A binder to this site on a nuclear transport factor 2 family protein from a Planctomycetota bacterium has to reconcile two kinds of chemistry. Aromatic and aliphatic side chains, which favor burial, lie beside loops whose charged groups and backbone amides need water or a polar partner. The binder here is an antibody Fv, with residues numbered sequentially along each chain. Every structure and outcome described reflects how a structure prediction model sees the interface, and none comes from an experiment.

Target sequence: MSISRETLQRYLDVHNAAIDAGDFAALVQLFAPDGELHFVGIDFGPFAGRDAIAAAFRERPPINKLALTSVTADGNKATAVYATAENPGERAGTLVLTTDDELIRRLTISVIKRPTDG

Starting antibody: VH: QVQLVQSGAEVKKPGSSVKVSCKASGGTLSNSVISWVRQAPGQGLEWMGGILVKKGRPNYAQKFQGRVTITADESTSTAYMELSSLRSEDTAVYYCARSEVEFNFYGAKASNAFDIWGQGTTVTVSS VL: QSALTQPASVSASPGQSITISCTGTSSFTISGNSVSWYQQHPGKAPKLLIFDVSKRASGVSHRFSGSKSGNTASLTISGLQAEDEADYYCASRIDFYGIVFGTGTKVTVL

Backbone model:
């Protein structure tokens, strides 16, 4: 398993645990100190550095656990399609992650716009 | 249109607890954070905490952590705030207030404002 | 201590304009479009006037306007009227749950 695939899986596991805890500090620590968080499909970000990323998760916290429905990884880049764990048959967007060693250098989260479903 | 109606005034002794209710009428609280804000006589507004109703997840101001409990019952569109170990400085008007929440598949965004306020509940703590 | 400072009082005659400032302390930066403003008459609950810095809430008179420059938000009341005599609070959202209120400003119509 490539470093980027392992890092993406670790991101998902920590993300889902953070929702249960209501605390995203561990998720922030997966990013490089100068790492970047980008969103597509919502007007939010981009965020550079751990302080800005921590503020982003405090402002718009993840609230749905995610499940990956496909993963493609090559070297330091991984791309995945995700759904909510509650509705795994419905695509919710994509995650594109690049790594620097075992840390996230850049994460891009694409969100499909839909009416609020809760 | 949604209105927030709070329970009536309370007079309490030091060391006791008070529980204030906040019921929505004319709508639901499902896509809301309900916050509790207090105002001591002649003083400003102070945020105590809030709850994301759909998830039942509360969050508290550090000053009140350990003394305040915020809950919600989505089926009755009612939020509650309980403040324990009351002191005279807890004498205040307690307001509930709503922020709308936008959900998407990834996360939630609360509006930057309280668009609807309850009428307030006066709590007096005296020996 | 509040992280948002407002003048304690402002007064003016009917028809004049006033501006109420809301400034973050040295340790508090007002972020993005997080600012809202509330009007509170004696014995009443606060009422939303302005959200997202400059957007008027439904039914609020065009005489109320909001702006932000640097770490200071401002509420302007033009054409001051007797019913504008009230307390005014700014607020800033600090995270998904948390909101910080300013110290409050008493407006007196002379």
């Amino acid at each position: 398993m490539s470093i980027s695939r392992e890092t993406l899986q670790r991101y998902l596991d920590v993300h889902n645990a953070a929702i249960d805890a209501g605390d995203f500090a561990a998720l922030v620590q997966l990013f490089a100190p100068d790492g970047e968080l980008h969103f597509v499909g919502i007007d939010f970000g981009p965020f550079a550095g751990r302080d800005a990323i921590a503020a982003a998760f405090r402002e718009r916290p993840p609230i749905n656990k995610l499940a990956l429905t496909s993963v493609t990884a090559d070297g330091n880049k991984a791309t995945a399609v995700y759904a909510t764990a509650e509705n795994p048959g419905e695509r919710a967007g994509t995650l594109v992650l690049t790594t620097d060693d075992e840390l996230i250098r850049r994460l891009t989260i694409s969100v499909i716009k839909r009416p609020t479903d809760g | 249109q949604v209105q927030l109606v709070q329970s009536g005034a309370e007079v309490k002794k030091p060391g006791s607890s008070v529980k204030v209710s906040c019921k929505a009428s004319g709508g639901t609280l499902s896509n809301s954070v309900i916050s509790w804000v207090r105002q001591a006589p002649g003083q400003g507004l102070e945020w105590m905490g809030g709850i994301l109703v759909k998830k039942g997840r509360p969050n508290y101001a550090q000053k009140f952590q350990g003394r305040v409990t915020i809950t919600a019952d989505e089926s009755t569109s009612t939020a509650y705030m309980e403040l324990s170990s009351l002191r005279s400085e807890d004498t205040a008007v307690y307001y509930c207030a709503r922020s709308e929440v936008e959900f998407n598949f990834y996360g939630a965004k609360a509006s930057n404002a309280f668009d609807i306020w309850g009428q307030g509940t006066t709590v007096t703590v005296s020996s | 201590q509040s992280a948002l400072t407002q003048p304690a009082s402002v007064s003016a005659s009917p028809g004049q304009s006033i501006t109420i400032s809301c400034t973050g302390t040295s340790s508090f930066t007002i972020s993005g479009n997080s600012v809202s403003w509330y009007q509170q008459h004696p014995g009443k609950a606060p009422k939303l006037l302005i959200f997202d810095v400059s957007k008027r809430a439904s039914g609020v008179s065009h005489r109320f306007s909001g702006s932000k420059s640097g770490n200071t938000a401002s509420l302007t009341i033009s054409g001051l009227q007797a019913e504008d005599e009230a307390d005014y609070y700014c607020a800033s959202r600090i995270d998904f749950y948390g909101i910080v209120f300013g110290t409050g400003t008493k407006v007196t119509v002379l």

At the outset, heavy-chain CDR-H3 makes most of the contacts, with CDR-H2 and light-chain CDR-L3 alongside. Each variant is built on and compared with the best design so far, called the template.

The first variant changes light-chain alanine 57 to proline in CDR-L2 and light-chain glycine 98 to asparagine in CDR-L3. Neither original residue has a steady contact with the target. The modelled interaction gets much stronger, and both mutations enter the template. The new residues also lack steady contacts, although heavy-chain Phe105 now reaches target Glu90. The contacts do not explain so large a gain; an effect on loop conformation is possible, and neither mutation can be credited alone.

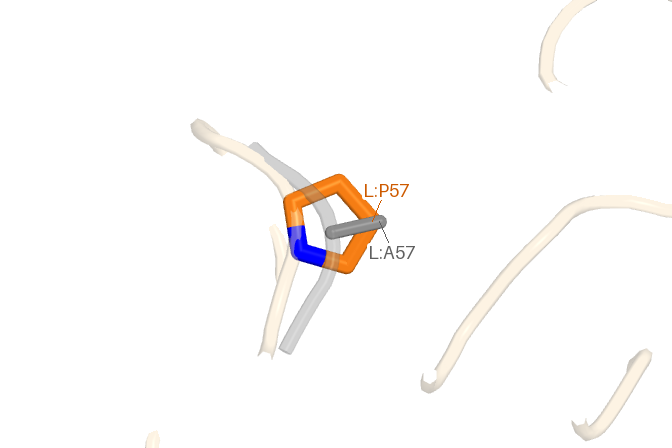
Light-chain alanine 57 to proline, with the old side chain gray and the new one orange; target residues, blue in these close-ups, are too distant to appear. These views use one predicted model apiece and draw its polar contacts as dashes; the discussion ignores those that don't recur across predictions.

The next mutation is light-chain phenylalanine 96 to glutamate. This CDR-L3 phenylalanine packs against target Pro61 and forms a backbone-to-backbone hydrogen bond with target Arg58. Computed binding falls sharply. The model can no longer place the variant with confidence, so its contacts cannot be described. A charged carboxylate is probably a poor substitute for an aromatic face against proline.

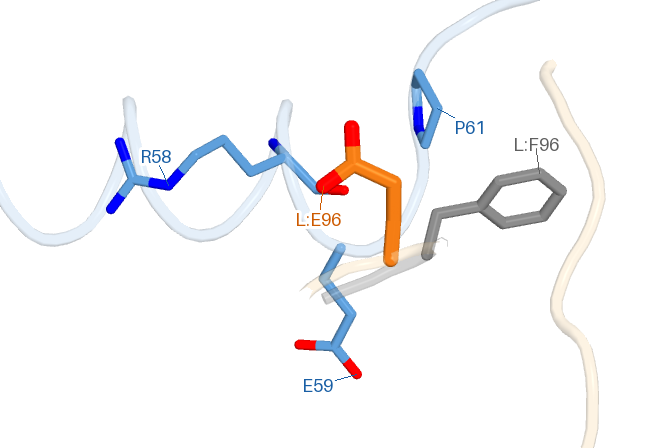
Light-chain phenylalanine 96 to glutamate, with target Arg58, Glu59 and Pro61.

In CDR-H3, heavy-chain asparagine 104 to phenylalanine replaces a residue that rests on target Val111. The modelled interface deteriorates. The ring touches target Ile42 and Lys113 as well as Val111, while neighboring heavy-chain Phe105 loses Glu90. The added bulk may displace the loop, costing more than the extra packing returns.

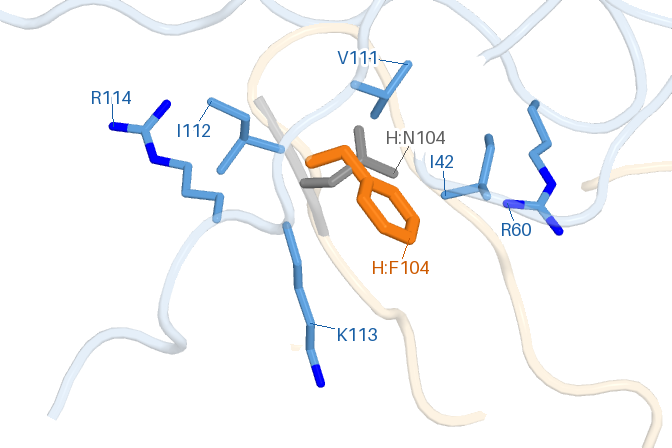
Heavy-chain asparagine 104 to phenylalanine, with target Ile42, Val111 and Lys113 among the surrounding residues.

Heavy-chain lysine 109 to histidine alters a CDR-H3 residue that lies against target Arg60, bringing like charges together. Computed binding is essentially unchanged, and the template keeps lysine. Histidine preserves the packing without the close pairing of positive charges, and heavy-chain Tyr106 gains a contact with target Val111. The repulsion evidently costs little, perhaps because water screens it.

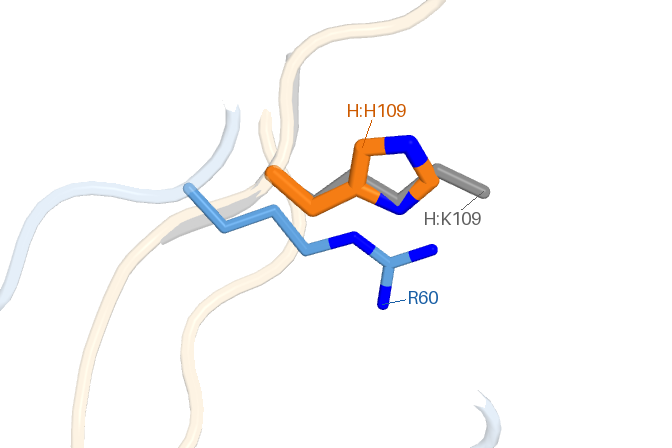
Heavy-chain lysine 109 to histidine, beside target Arg60.

Another CDR-H3 variant carries heavy-chain phenylalanine 105 to asparagine. The phenylalanine packs on target Glu90, Ala92, Ile112 and Arg114, and its backbone hydrogen-bonds to target Asn64. This variant is predicted to bind more tightly and becomes the template. Asparagine keeps the Asn64 bond and the Ala92 contact and adds a hydrogen bond to the backbone of Ile112, while heavy-chain Tyr106 picks up target Val111. A small amide plausibly suits this partly polar patch better than a ring does, although the Ile112 bond does not persist in later models.

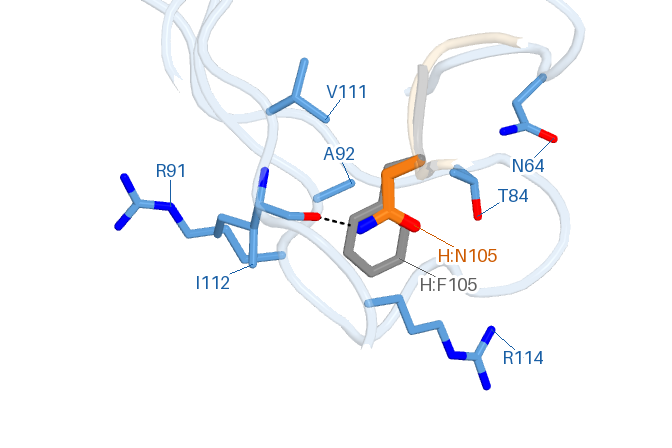
Heavy-chain phenylalanine 105 to asparagine, near target Asn64, Ala92, Ile112 and Arg114.

Heavy-chain glycine 107 to phenylalanine adds a side chain where CDR-H3 only grazes target Pro61, Pro62 and Ile63. The modelled interface improves, and the mutation is carried forward. The ring settles against target Phe39, Ile42, Phe44 and Arg60, probably covering a hydrophobic patch that glycine leaves vacant. Nearby, heavy-chain Tyr106 trades target Val111 for Tyr82, and heavy-chain Asn104 gives up a backbone hydrogen bond to target Asn64.

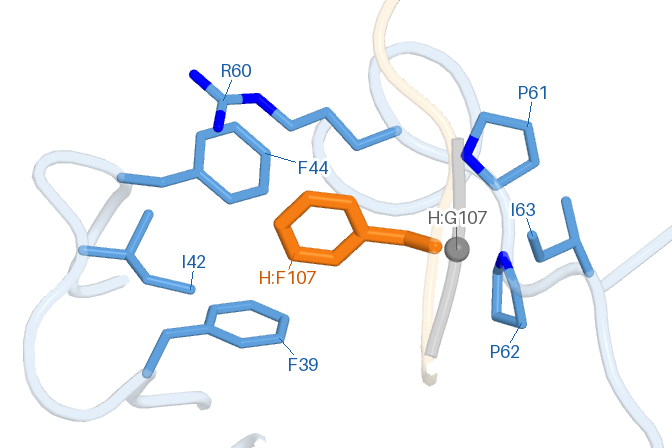
Heavy-chain glycine 107 to phenylalanine, with target Phe39, Ile42, Phe44 and Arg60.

The adjacent position is tested with heavy-chain tyrosine 106 to isoleucine. The tyrosine packs among target His15, Phe39, Pro62, Leu66, Tyr82 and Ile109, hydrogen-bonds to Tyr11, and pairs its backbone with that of Ile63. Computed binding goes down, so tyrosine stays. Isoleucine retains the backbone bond and touches Leu66, Tyr82, Ile109 and Val111, but loses Tyr11, His15, Phe39 and Pro62. It appears too short to fill the pocket.

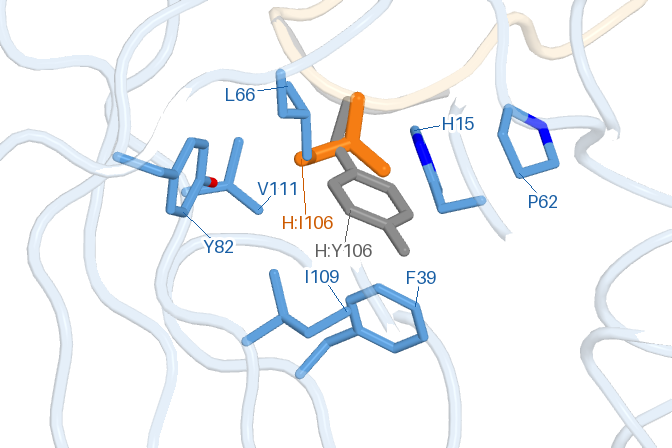
Heavy-chain tyrosine 106 to isoleucine, among target His15, Phe39, Pro62, Leu66, Tyr82, Ile109 and Val111.

Heavy-chain tyrosine 106 to phenylalanine removes only the hydroxyl, the group able to bond with target Tyr11. The modelled interaction holds about level, and the template is unchanged. Phenylalanine loses that bond but keeps the packing and the backbone pairing, and adds target Val111. Together with the isoleucine result, this suggests that the ring matters more than its hydroxyl.

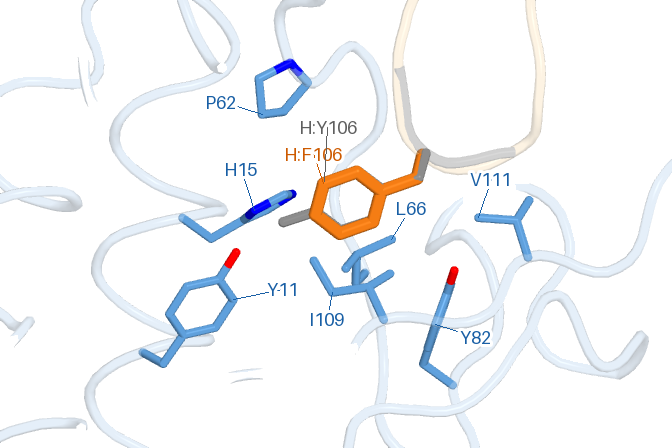
Heavy-chain tyrosine 106 to phenylalanine, with target Tyr11, His15, Pro62 and Tyr82 among its neighbors.

In CDR-L3, light-chain aspartate 95 to glycine removes a side chain that packs on target Arg58. The variant is predicted to bind more weakly and is set aside. Glycine scarcely reaches Arg58, and heavy-chain Tyr106 loses target Tyr82. Aspartate may offer a favorable charge near the arginine, though no salt bridge is modelled, and glycine may also loosen the loop.

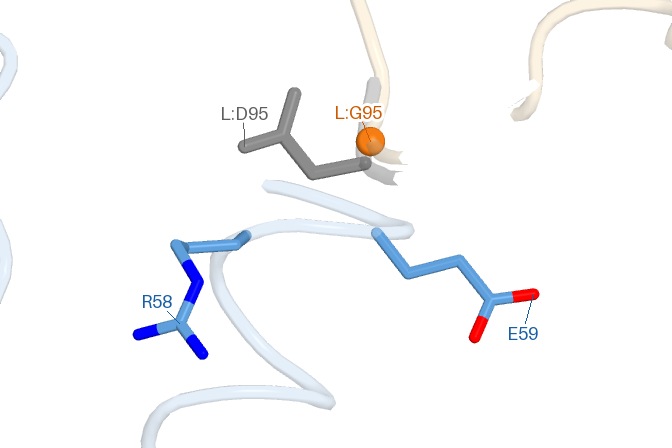
Light-chain aspartate 95 to glycine, beside target Arg58 and Glu59.

A double variant combines heavy-chain phenylalanine 107 to leucine with heavy-chain alanine 108 to leucine. The phenylalanine covers target Phe39, Ile42, Phe44 and Arg60, while the alanine shares a backbone hydrogen bond with target Pro61. The modelled interaction gets weaker, and neither mutation is kept. Leu107 retains its predecessor's partners and adds Pro62; Leu108 keeps the Pro61 bond, packs on Pro61 and Ile63, and bonds through its backbone to Arg60. However, heavy-chain Lys55 loses its hydrogen bond to the target Ile63 backbone, and heavy-chain Lys109 no longer holds its charge near Arg60. Crowding at position 108 is one possible cause, but the two effects cannot be separated.

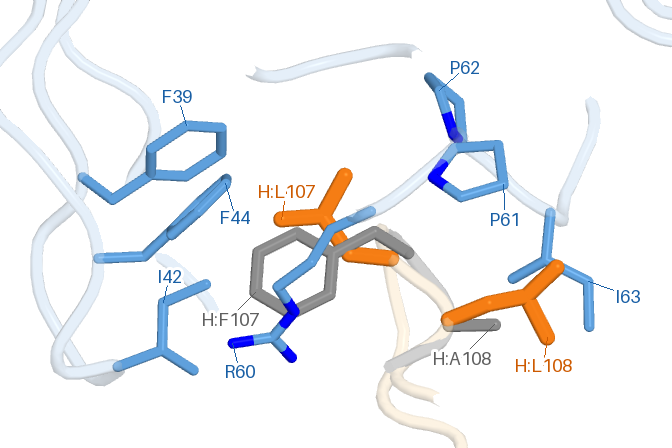
Heavy-chain phenylalanine 107 to leucine and alanine 108 to leucine, with target Phe39, Ile42, Phe44 and Arg60 through Ile63.

Heavy-chain arginine 57 to isoleucine, in CDR-H2, is paired with heavy-chain asparagine 104 to serine. The arginine hydrogen-bonds to the target Ile19 backbone and lies along Asp20, Ala21 and Gly22; the asparagine rests on target Val111. Computed binding declines, leaving the template as it is. Ile57 touches only Gly22, Ser104 merely brushes its surroundings, and heavy-chain Asn105 loses target Thr84. Either mutation, or both, could be responsible.

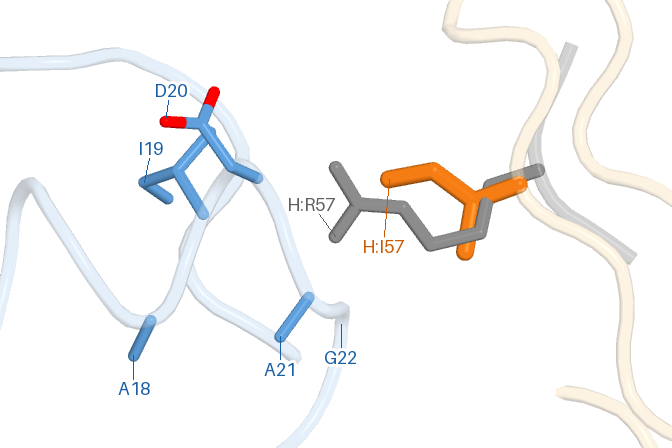
Heavy-chain arginine 57 to isoleucine, beside target Ala18 through Gly22.

Heavy-chain arginine 57 to threonine is then combined with heavy-chain phenylalanine 107 to isoleucine, altering the contacts with target Ile19 through Gly22 and with the patch around Phe44. Predicted binding stays much the same, and the pair is not adopted. Thr57 has no steady target contact, whereas Ile107 keeps the phenylalanine's partners and adds Pro61 and Pro62; heavy-chain Tyr106 loses target Phe39. The arginine may be dispensable and an aliphatic residue sufficient at 107, or a gain at one position may mask a loss at the other.

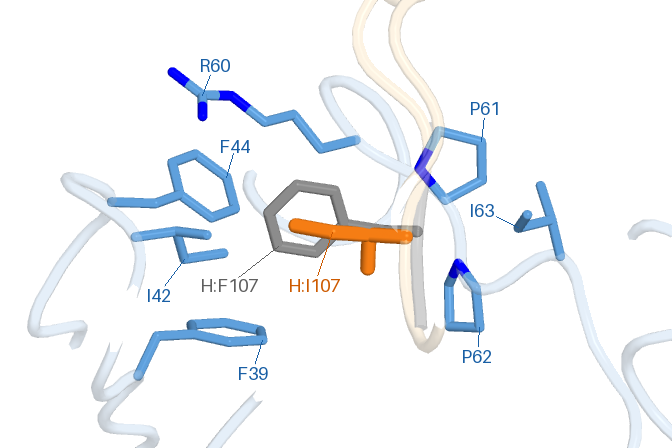
Heavy-chain phenylalanine 107 to isoleucine, with target Phe39, Ile42, Phe44, Pro61 and Pro62.

Light-chain phenylalanine 96 to proline replaces a residue that now packs on target Glu59 and Pro61 and bonds to the Arg58 backbone. The modelled interface deteriorates severely, and phenylalanine is retained. Proline keeps only the Pro61 contact. Elsewhere, heavy-chain Lys55 leaves target Ile63 and forms a salt bridge with Glu86, heavy-chain Arg57 loses Gly22, and heavy-chain Tyr106 gains Val111. Both proline and glutamate lack the aromatic ring, which suggests that it helps seat the antibody; proline also lacks a backbone amide hydrogen and may distort the loop.

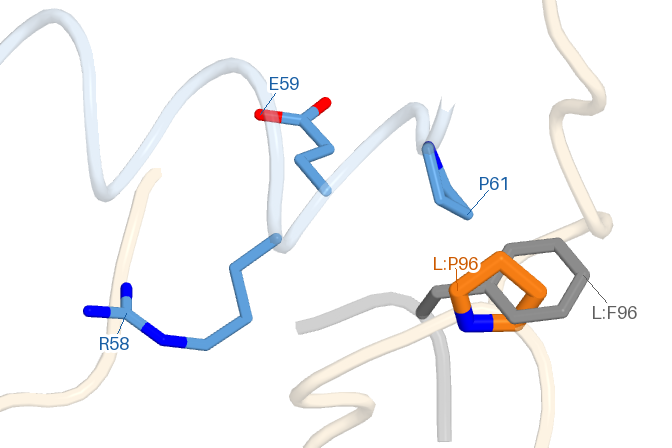
Light-chain phenylalanine 96 to proline, with target Arg58, Glu59 and Pro61.

Heavy-chain phenylalanine 103 to tyrosine adds a hydroxyl to a CDR-H3 ring lying on target Ile63. Computed binding shows no clear change, and the template stands. Tyrosine makes the same contact, and its hydroxyl apparently finds no partner on the target.

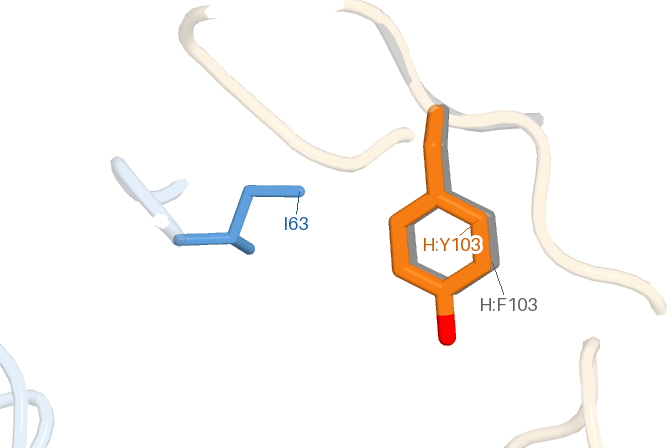
Heavy-chain phenylalanine 103 to tyrosine, beside target Ile63.

The best design is therefore the template carrying light-chain Pro57 and Asn98 with heavy-chain Asn105 and Phe107. Its interface is modelled with confidence, and it is predicted to bind much more tightly than the starting antibody.

Final antibody: VH: QVQLVQSGAEVKKPGSSVKVSCKASGGTLSNSVISWVRQAPGQGLEWMGGILVKKGRPNYAQKFQGRVTITADESTSTAYMELSSLRSEDTAVYYCARSEVEFNNYFAKASNAFDIWGQGTTVTVSS VL: QSALTQPASVSASPGQSITISCTGTSSFTISGNSVSWYQQHPGKAPKLLIFDVSKRPSGVSHRFSGSKSGNTASLTISGLQAEDEADYYCASRIDFYNIVFGTGTKVTVL

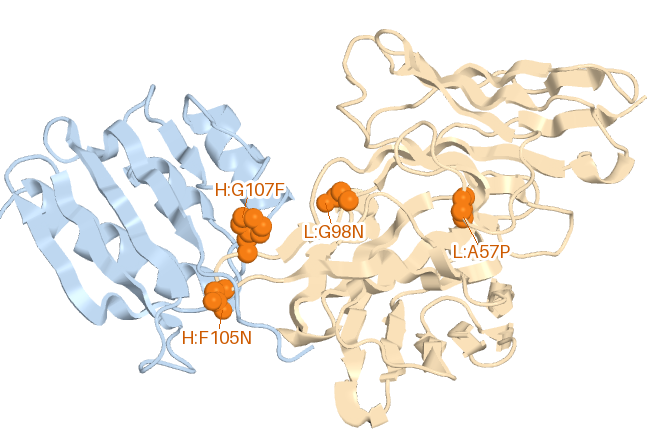
The final complex, with the target pale blue, the antibody pale orange and the side chains that differ from the start shown as orange spheres.

For this target, the predictions favor an aromatic ring, tyrosine or phenylalanine, at heavy-chain 106 in the pocket lined by target His15, Pro62, Leu66 and Tyr82, and a bulky hydrophobic residue at heavy-chain 107 against target Phe39, Ile42 and Phe44. They favor asparagine over phenylalanine at heavy-chain 104 and 105. On the light chain, they favor Phe96 against target Pro61, Asp95 beside target Arg58, and the Pro57 and Asn98 pair, whose role is unexplained. Backbone hydrogen bonds with target Arg58, Pro61, Ile63 and Asn64 hold this arrangement in the model, while heavy-chain 103 and 109 tolerate the substitutions tried. The changes to avoid are glutamate or proline at light-chain 96, glycine at light-chain 95, isoleucine in place of the ring at heavy-chain 106, and bulk added merely to multiply contacts.